# Tuning a helical minibinder against a protein kinase C delta type-like target

The starting design was a 65-residue minibinder with two helices lying against a largely helical face of its target, a protein kinase C delta type-like protein from Hyloidea. The target sequence may represent just one domain. Every structure and outcome described here was computed, and none was measured.

Target sequence: MPCSTHVLLGLEYLSCGDLDQLLQSKGRLDVNSTRFYAAEMVCGIQHLHAKGIIHRDLKPENILVAETGHVKITDFGLALENMHGDRTATDHAGTEGYIAPEMDAGEEYNAAVDWFSFGVIINKMITGEREYKPKLFNESTSGAKNIILQSDSCNFSQ

Starting design: QSLSAEEQAEQPIEILELVDEFLEEYEELIEEFEDDEDEEEREEEIGELLEEFIRKLIRLQRESQ

Predicted starting complex, target first:
């Protein structure tokens, strides 16, 4: 009898895999699953931000998924600390495709960069492909900027 | 509010409502383009929905400070 399924407890977060592995296996998630994982990530991200932490490298590979379906945010190697109030940073970090446009541009940024990355993850979960490109454009180090009109404030209404 | 009156449910509930709103709009958008073969236009509109969603998240983030 596997009461000692906890025999795998020492491996429990390795055996659960990550969201990228889940998406590779399923292609994409339905709305209800997306909503569930999104809720788990929101709670985690807000917890970090309340502590003054900006993760800066949110992506599916860094979202561990337990057998229960709960998630855990991992890999804080690029995180910034003491980011409270109106504090901003300008250094570059993260993974291509998930980096907020203002960070890519070398502009001042704050915790909103994690919400940008979260939005890209949501898109990948629901559509199955990270084809969030503003239209068609050829990549360059500076060419990924402003995929989202709102990385600064408002598009035209400003 | 009564649901959000719980101490542990301050800003997460508002963000989850934004997620729900985005997902509902996404489903409506997909239905709207169900008979349309223009995937480039659909992808552009999905991108605009995502942009608006992120903007709302950023605004809420500022309010929680």
């Amino acid at each position: 009898m596997p009461c000692s399924t906890h025999v795998l407890l020492g491996l429990e977060y390795l055996s659960c895999g990550d969201l990228d592995q889940l998406l590779q296996s399923k292609g994409r998630l339905d709305v209800n699953s997306t909503r569930f994982y999104a809720a788990e990530m929101v709670c985690g991200i807000q917890h970090l931000h309340a502590k003054g932490i900006i993760h800066r490298d949110l992506k599916p590979e860094n979202i561990l998924v337990a057998e229960t379906g709960h998630v855990k945010i991992t890999d804080f190697g690029l995180a910034l600390e003491n980011m409270h109030g109106d504090r901003t940073a300008t250094d570059h970090a993260g993974t291509e495709g998930y980096i907020a446009p203002e960070m890519d541009a070398g502009e001042e940024y704050n915790a909103a960069v994690d919400w940008f990355s979260f939005g890209v993850i949501i898109n990948k979960m629901i559509t199955g492909e990270r084809e969030y490109k503003p239209k068609l454009f050829n990549e360059s180090t500076s060419g990924a900027k402003n995929i989202i009109l709102q990385s600064d404030s408002c598009n035209f209404s400003q | 509010q009564s649901l959000s009156a719980e101490e542990q449910a301050e800003q997460p509930i508002e963000i989850l409502e934004l997620v729900d709103e985005f997902l509902e709009e996404y489903e409506e958008l997909i239905e709207e383009f169900e008979d349309d073969e223009d995937e480039e236009e659909r992808e552009e509109e999905i991108g605009e929905l995502l942009e608006e969603f992120i903007r709302k998240l950023i605004r809420l983030q500022r309010e929680s400070q």

Along the binder's first helix, Q11 and P12 met target Q46, while I15, L16 and L23 covered a stretch including target V31, T34, R35, A39 and V42. Binder V19, F22 and Y26 rested on target F118, I122 and I126, respectively. From the second helix, L50, F53, I54, L57, I58 and Q61 lined the target surface between A112 and N123. Salt bridges joined binder D20 to target R35 and binder E44 to target K135.

Each round was compared with the working design, the best one found up to that point.

## Round 1: Y26F and F53L

Binder Y26, in the first helix, lay against target I126, and binder F53, in the second, against target I122. With phenylalanine and leucine in their places, the design ranked about the same, so neither change was kept.

The binder shifted, with F26 reaching target V31 as well as I126 and L53 only grazing I122. Both replacements were hydrophobic, which may explain why the pair was tolerated.

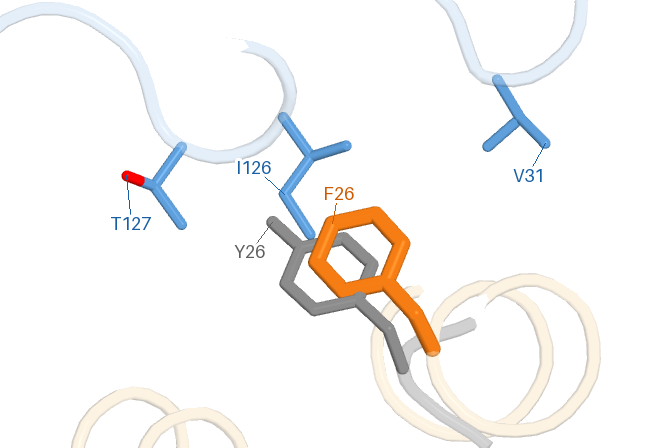
Y26F beside target V31, I126 and T127, with the old side chain in gray, the new one in orange and target residues in blue. Throughout, dashed lines are the polar contacts of just the one model drawn; the text follows the consensus of the predictions, so the two can differ.

## Round 2: Y26K and L57R

Positive charges replaced binder Y26, next to target I126, and binder L57, which sat on target W115 and F118. The variant ranked far worse and was dropped.

No reliable binding arrangement emerged. Charged groups give up favorable interactions with water when buried against nonpolar residues, a plausible cost at either position, though the two effects could not be separated.

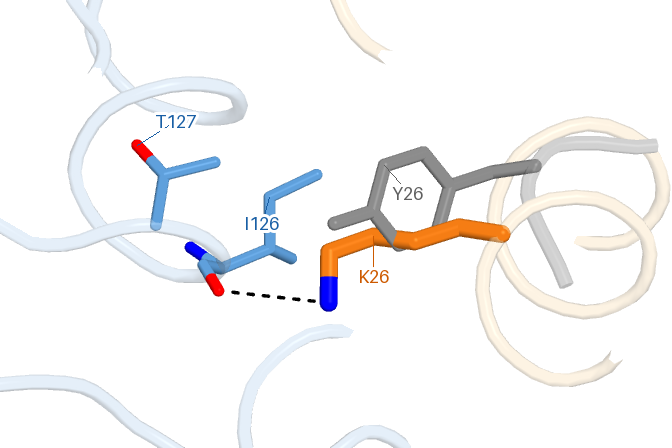
Y26K with target I126 and T127.

## Round 3: R42E

This change reversed the charge of binder R42, a second-helix residue with no lasting hold on the target. It was expected neither to help nor to hurt, and arginine stayed.

Glutamate found no consistent partner either, suggesting that charge mattered little here.

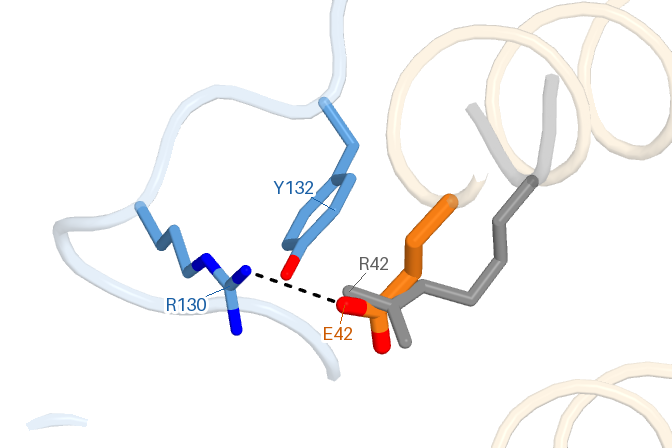
R42E with target R130 and Y132.

## Round 4: L23D and F53M

Binder L23 nestled among target V31, T34 and R35, while binder F53 covered target I122. Substituting aspartate and methionine gave a design that ranked worse and was set aside.

The binder could not be placed with confidence. Aspartate is short and charged, probably a poor substitute for leucine even near an arginine, but the loss of the ring at 53 may also have contributed.

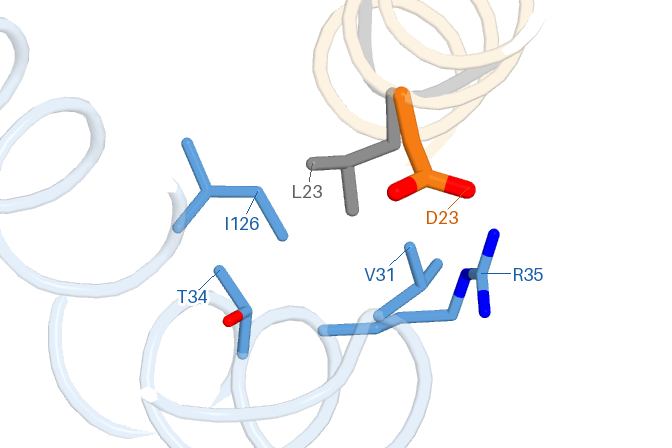
L23D, laid onto the earlier design's pose, with target V31, T34, R35 and I126.

## Round 5: L23M and F53D

The same binder positions traded chemistries, with methionine replacing the leucine by target V31, T34 and R35, and aspartate replacing the ring on target I122. This pair was expected to hurt badly and was discarded.

Again the predicted placement was uncertain. A carboxylate facing isoleucine seemed the likelier cause, although neither change was tested alone.

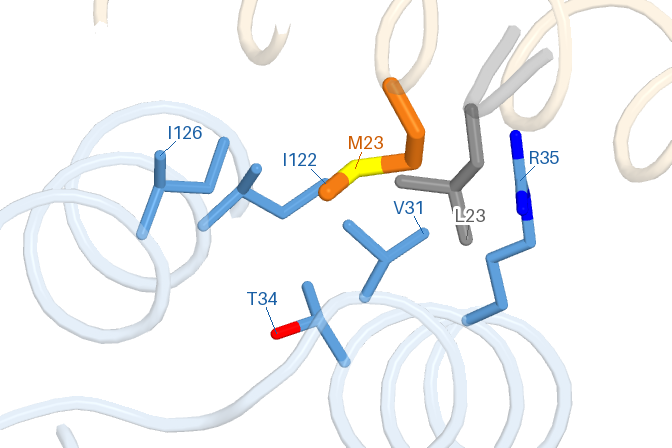
L23M among target V31, T34, R35, I122 and I126.

## Round 6: G47E and I54L

In the binder's second helix, G47 just brushed target Y132, and I54 lay over target F116 and G119. Glutamate and leucine together ranked better and entered the working design.

In a shifted pose, E47 leaned on target K133, and L54 added target F137 to its neighbors. Binder F53 reached target G119, while binder L57 lost target F118. Leucine's shape may have suited this aromatic patch, and glutamate favors a helix more than glycine does, so either change could have been responsible.

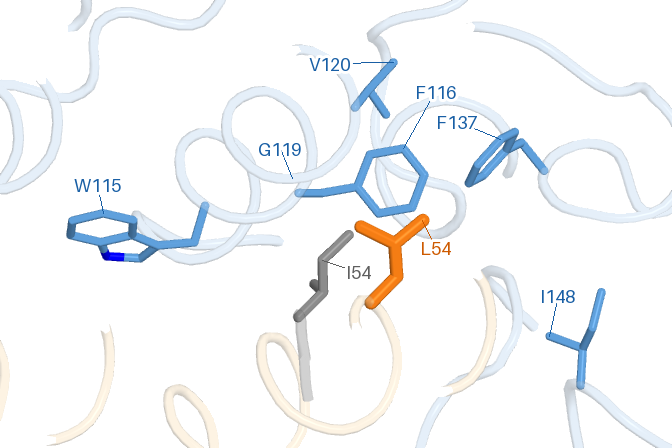
I54L with target W115, F116, G119, V120, F137 and I148.

## Round 7: R55K

Lysine replaced binder R55, which made only glancing contact with target C154 from the second helix. The ranking was essentially unchanged, and the change was not adopted.

K55 had no persistent partner. The charge was preserved, and the lost contact had probably counted for little.

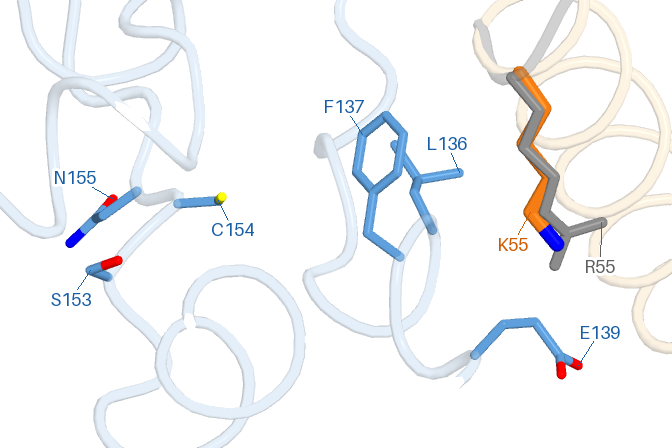
R55K with target L136, F137, E139, S153, C154 and N155.

## Round 8: R59K

One helical turn farther along, binder R59 had no regular target contact when it was exchanged for lysine. The result ranked level with the working design, which kept its arginine.

Although the binder moved, K59 also stayed free of the target, consistent with a position outside the interface.

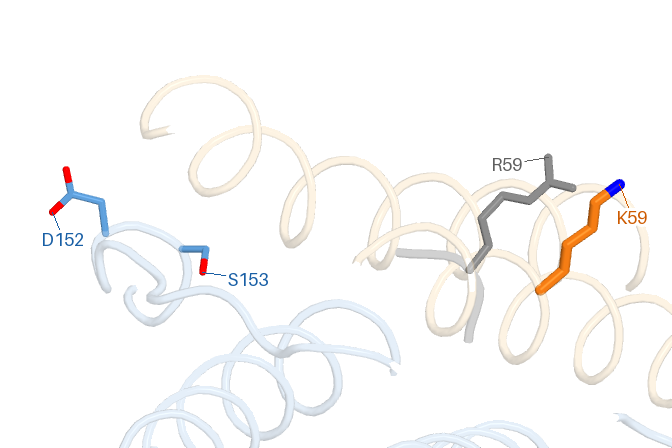
R59K with target D152 and S153.

## Round 9: Q8Y

Early in the first helix, binder Q8 lightly touched target Q46. Tyrosine here made no real difference to the ranking and was not retained.

The pose changed, but the ring settled against nothing on the target, so its extra surface apparently went unused.

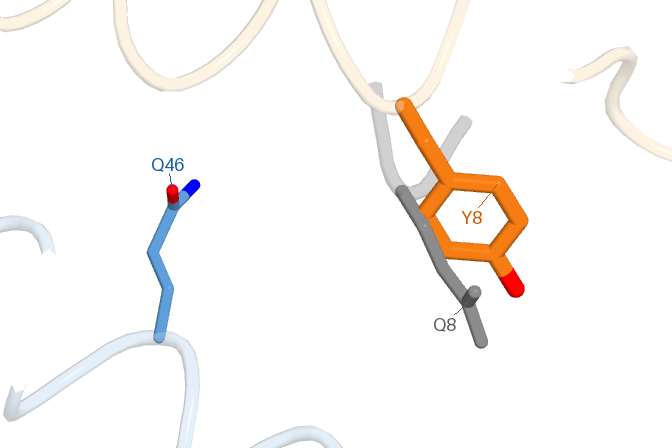
Q8Y near target Q46.

## Round 10: L16M and I30E

Binder L16 rested on target A39 and V42, while binder I30, later in the same helix, made no sustained contact. Methionine and glutamate were expected to help as a pair, and both were carried forward.

M16 spread across target R35, A38, A39 and V42, and E30 skimmed target R28. Binder D20 pressed against target R35, and binder Y26 formed a hydrogen bond to target R28, although binder R42 also came near that like-charged residue. Flexible methionine may have fitted the shallow, alanine-lined surface, while glutamate may have suited the positive neighborhood. Their separate contributions remained unknown.

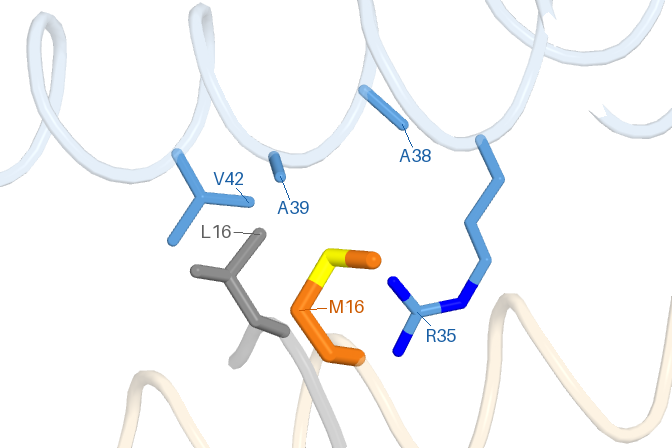
L16M with target R35, A38, A39 and V42.

## Round 11: E43K

Binder E43, in the second helix, sat close to another negative residue, target E129. Reversing its charge left the ranking much as it was, and glutamate remained.

K43 lay against target Y132. Removing a possible repulsion brought no evident benefit, perhaps because water already screened the charges.

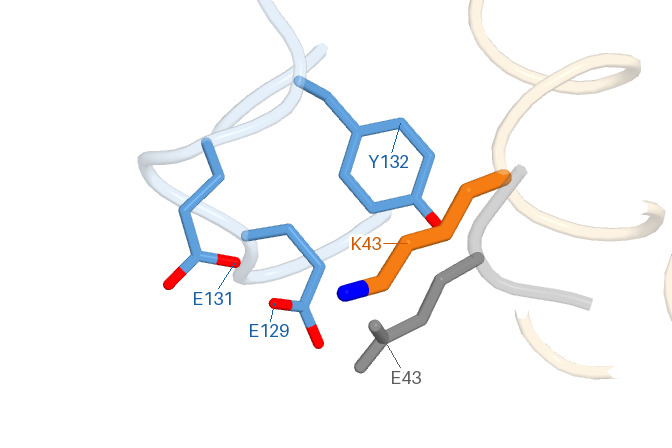
E43K with target E129, E131 and Y132.

## Round 12: L54F

Phenylalanine replaced binder L54, by now surrounded by target F116, G119, Y132 and F137. The two versions ranked about equally, so leucine stayed.

As the binder adjusted, F54 gained target V120 but lost F137, and binder E51 left target L136. The site seemed able to accept a larger hydrophobic group, at the price of other contacts.

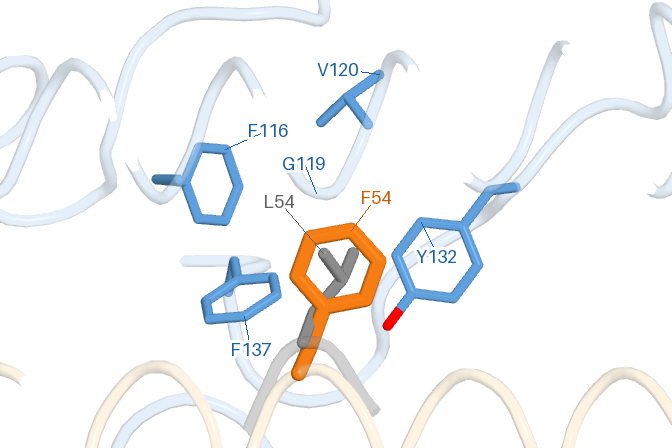
L54F with target F116, G119, V120, Y132 and F137.

## Round 13: E27N and L54R

Asparagine replaced binder E27, which leaned on target V31, and arginine replaced binder L54 amid target F116, G119, Y132 and F137. The combination ranked far worse and went no further.

In the altered pose, N27 only grazed target V31, and R54 kept just a faint contact with target Y132. Binder I15 lost target F118, and binder E51 lost target L136. Since position 54 had accepted isoleucine, leucine and phenylalanine, its new charge was the main suspect, though E27N could have shared the blame.

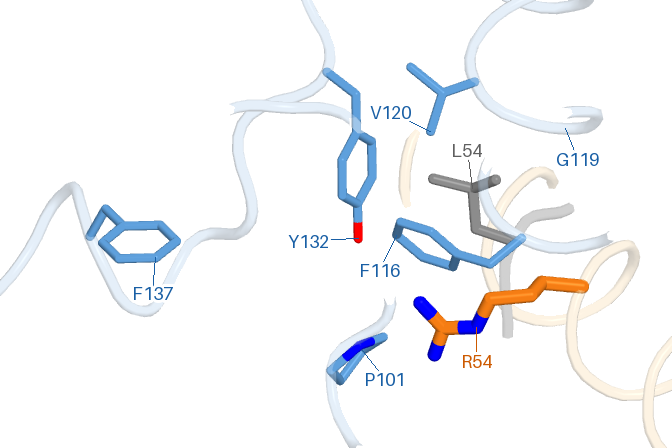
L54R with target P101, F116, G119, V120, Y132 and F137.

## Round 14: P12A

Binder P12 sat within the first helix, against target V42 and Q46. Alanine ranked better and became part of the working design.

A12 itself made only slight contact with those residues. Binder Q11 gained a hydrogen bond to target Q46, and binder L54 reached target V120. Meanwhile, binder M16 lost target V42, binder Y26 lost a hydrogen bond to the backbone of target I126, and binder R42 was no longer near target R28. Proline lacks the backbone NH needed for helical hydrogen bonding, so alanine may have helped by allowing a more regular helix.

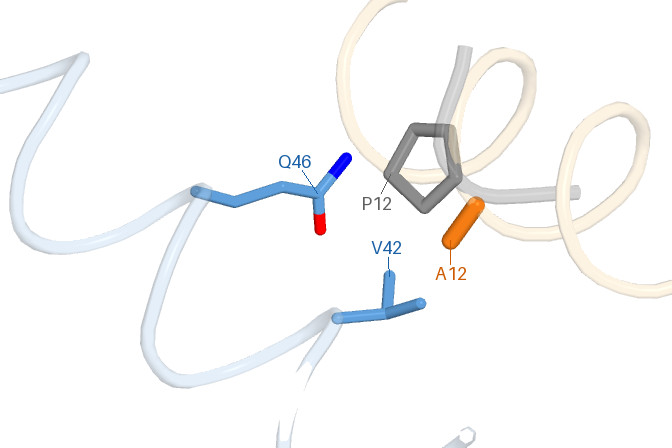
P12A beside target V42 and Q46.

## Round 15: Q61V

Late in the second helix, binder Q61 touched target A112 and W115 and formed a hydrogen bond to the tryptophan. Valine was expected to help and was kept.

V61 retained both neighbors without the hydrogen bond. Binder L57 and I58 gained contact with target W115, while binder L54 lost target V120. A compact nonpolar side chain probably let the helix settle around the tryptophan ring, outweighing the lost polar interaction.

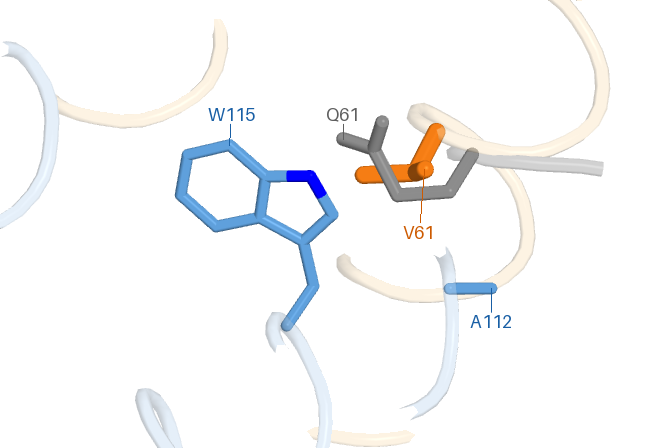
Q61V with target A112 and W115.

## Round 16: Q8M

By this stage, binder Q8 lay against target Q46, with hydrogen bonds involving the backbone of each residue. Methionine ranked no better or worse and was passed over.

M8 preserved the bond made by its own backbone and touched target Q46 and A50, but lost the bond to the target's backbone. Binder L50 also lost target Y132, and binder E51 lost target F137. The gains and losses may simply have balanced.

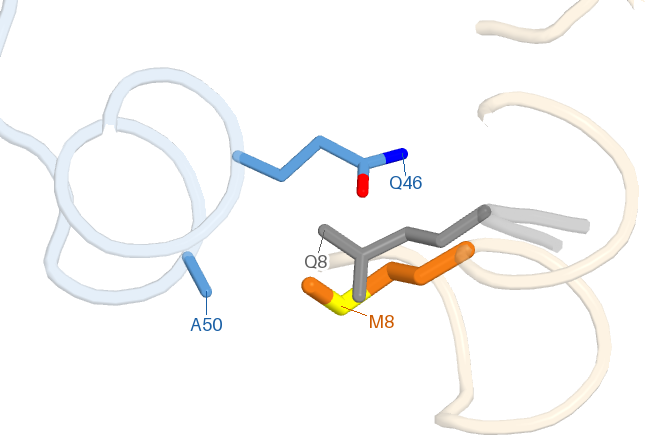
Q8M with target Q46 and A50.

## Round 17: S4T and E43K

Threonine replaced binder S4, in the opening loop, and lysine replaced binder E43. Neither original residue engaged the target consistently in this working design. The pair had no appreciable effect on the ranking and was left out.

Both new side chains also stayed clear of the target, which probably explained the indifference. Elsewhere, binder E51 traded target F137 for K135, and binder R55 met target L136.

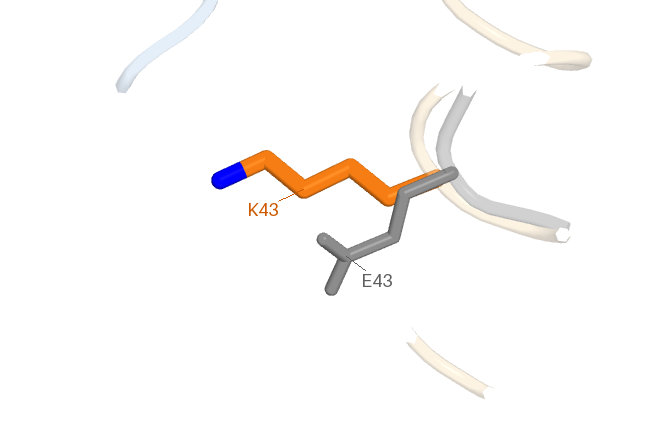
E43K, with no target residue close enough to be drawn.

## Round 18: Q8M and R62K

Methionine again replaced binder Q8, the partner of target Q46, while lysine replaced binder R62, which formed a salt bridge with target E102. The variant ranked alongside the working design and did not displace it.

M8 behaved as before, and K62 gave up the bridge to rest on target A112 and F156. Binder E47 gained a salt bridge to target K135, and binder I15 reached target V42. Binder E51, L57 and V61 lost target F137, W115 and A112, respectively. This looked like a redistribution of contacts without net benefit.

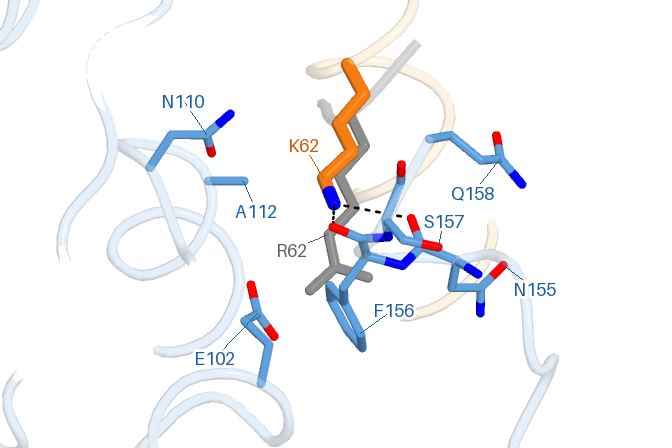
R62K with target E102, N110, A112, N155, F156, S157 and Q158.

## The final design

The best design overall came from round 15 and carried P12A, L16M, I30E, G47E, I54L and Q61V. It ranked far better than the starting design, and its interface was predicted with confidence.

Final sequence: QSLSAEEQAEQAIEIMELVDEFLEEYEELEEEFEDDEDEEEREEEIEELLEEFLRKLIRLVRESQ

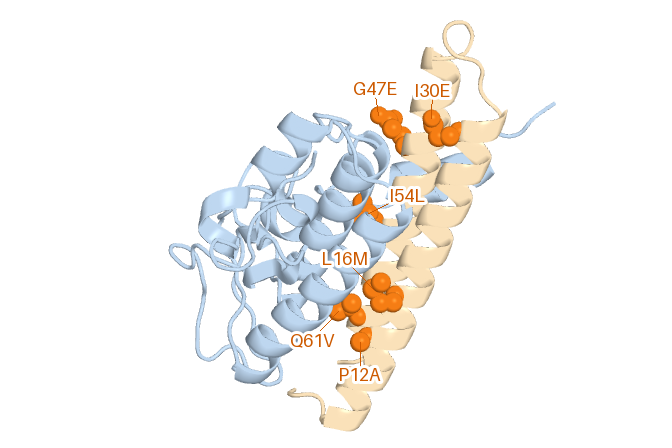
The final complex, with the target in pale blue, the binder in pale orange and side chains that differ from the start as orange spheres.

## What this target wants from a binder

The predictions favored broad hydrophobic coverage from both helices. In the first, binder I15 and V19 covered target F118, M16 spanned target R35, A38 and A39, and F22, L23 and an aromatic residue at 26 gathered around target I126. In the second, binder L50 met target N123 and Y132, F53 covered target G119 and I122, and leucine or phenylalanine at 54 lay over target F116 and G119. Binder L57, I58 and a compact V61 surrounded target W115.

Polar contacts bordered this core, linking binder Q8 and Q11 to target Q46, binder D20 to target R35, and binder R62 to target E102. Alanine was preferred to proline at binder position 12, while the glutamates at 30 and 47 were supported only as members of pairs. The changes tried at 4, 8, 42, 43, 55, 59 and 62 offered no clear gain.

Above all, the predictions favored keeping charge out of the hydrophobic core. Every variant with a charged residue at binder position 23, 26, 53, 54 or 57 ranked worse, although each carried two changes, so the pattern was better supported than the verdict on any single position.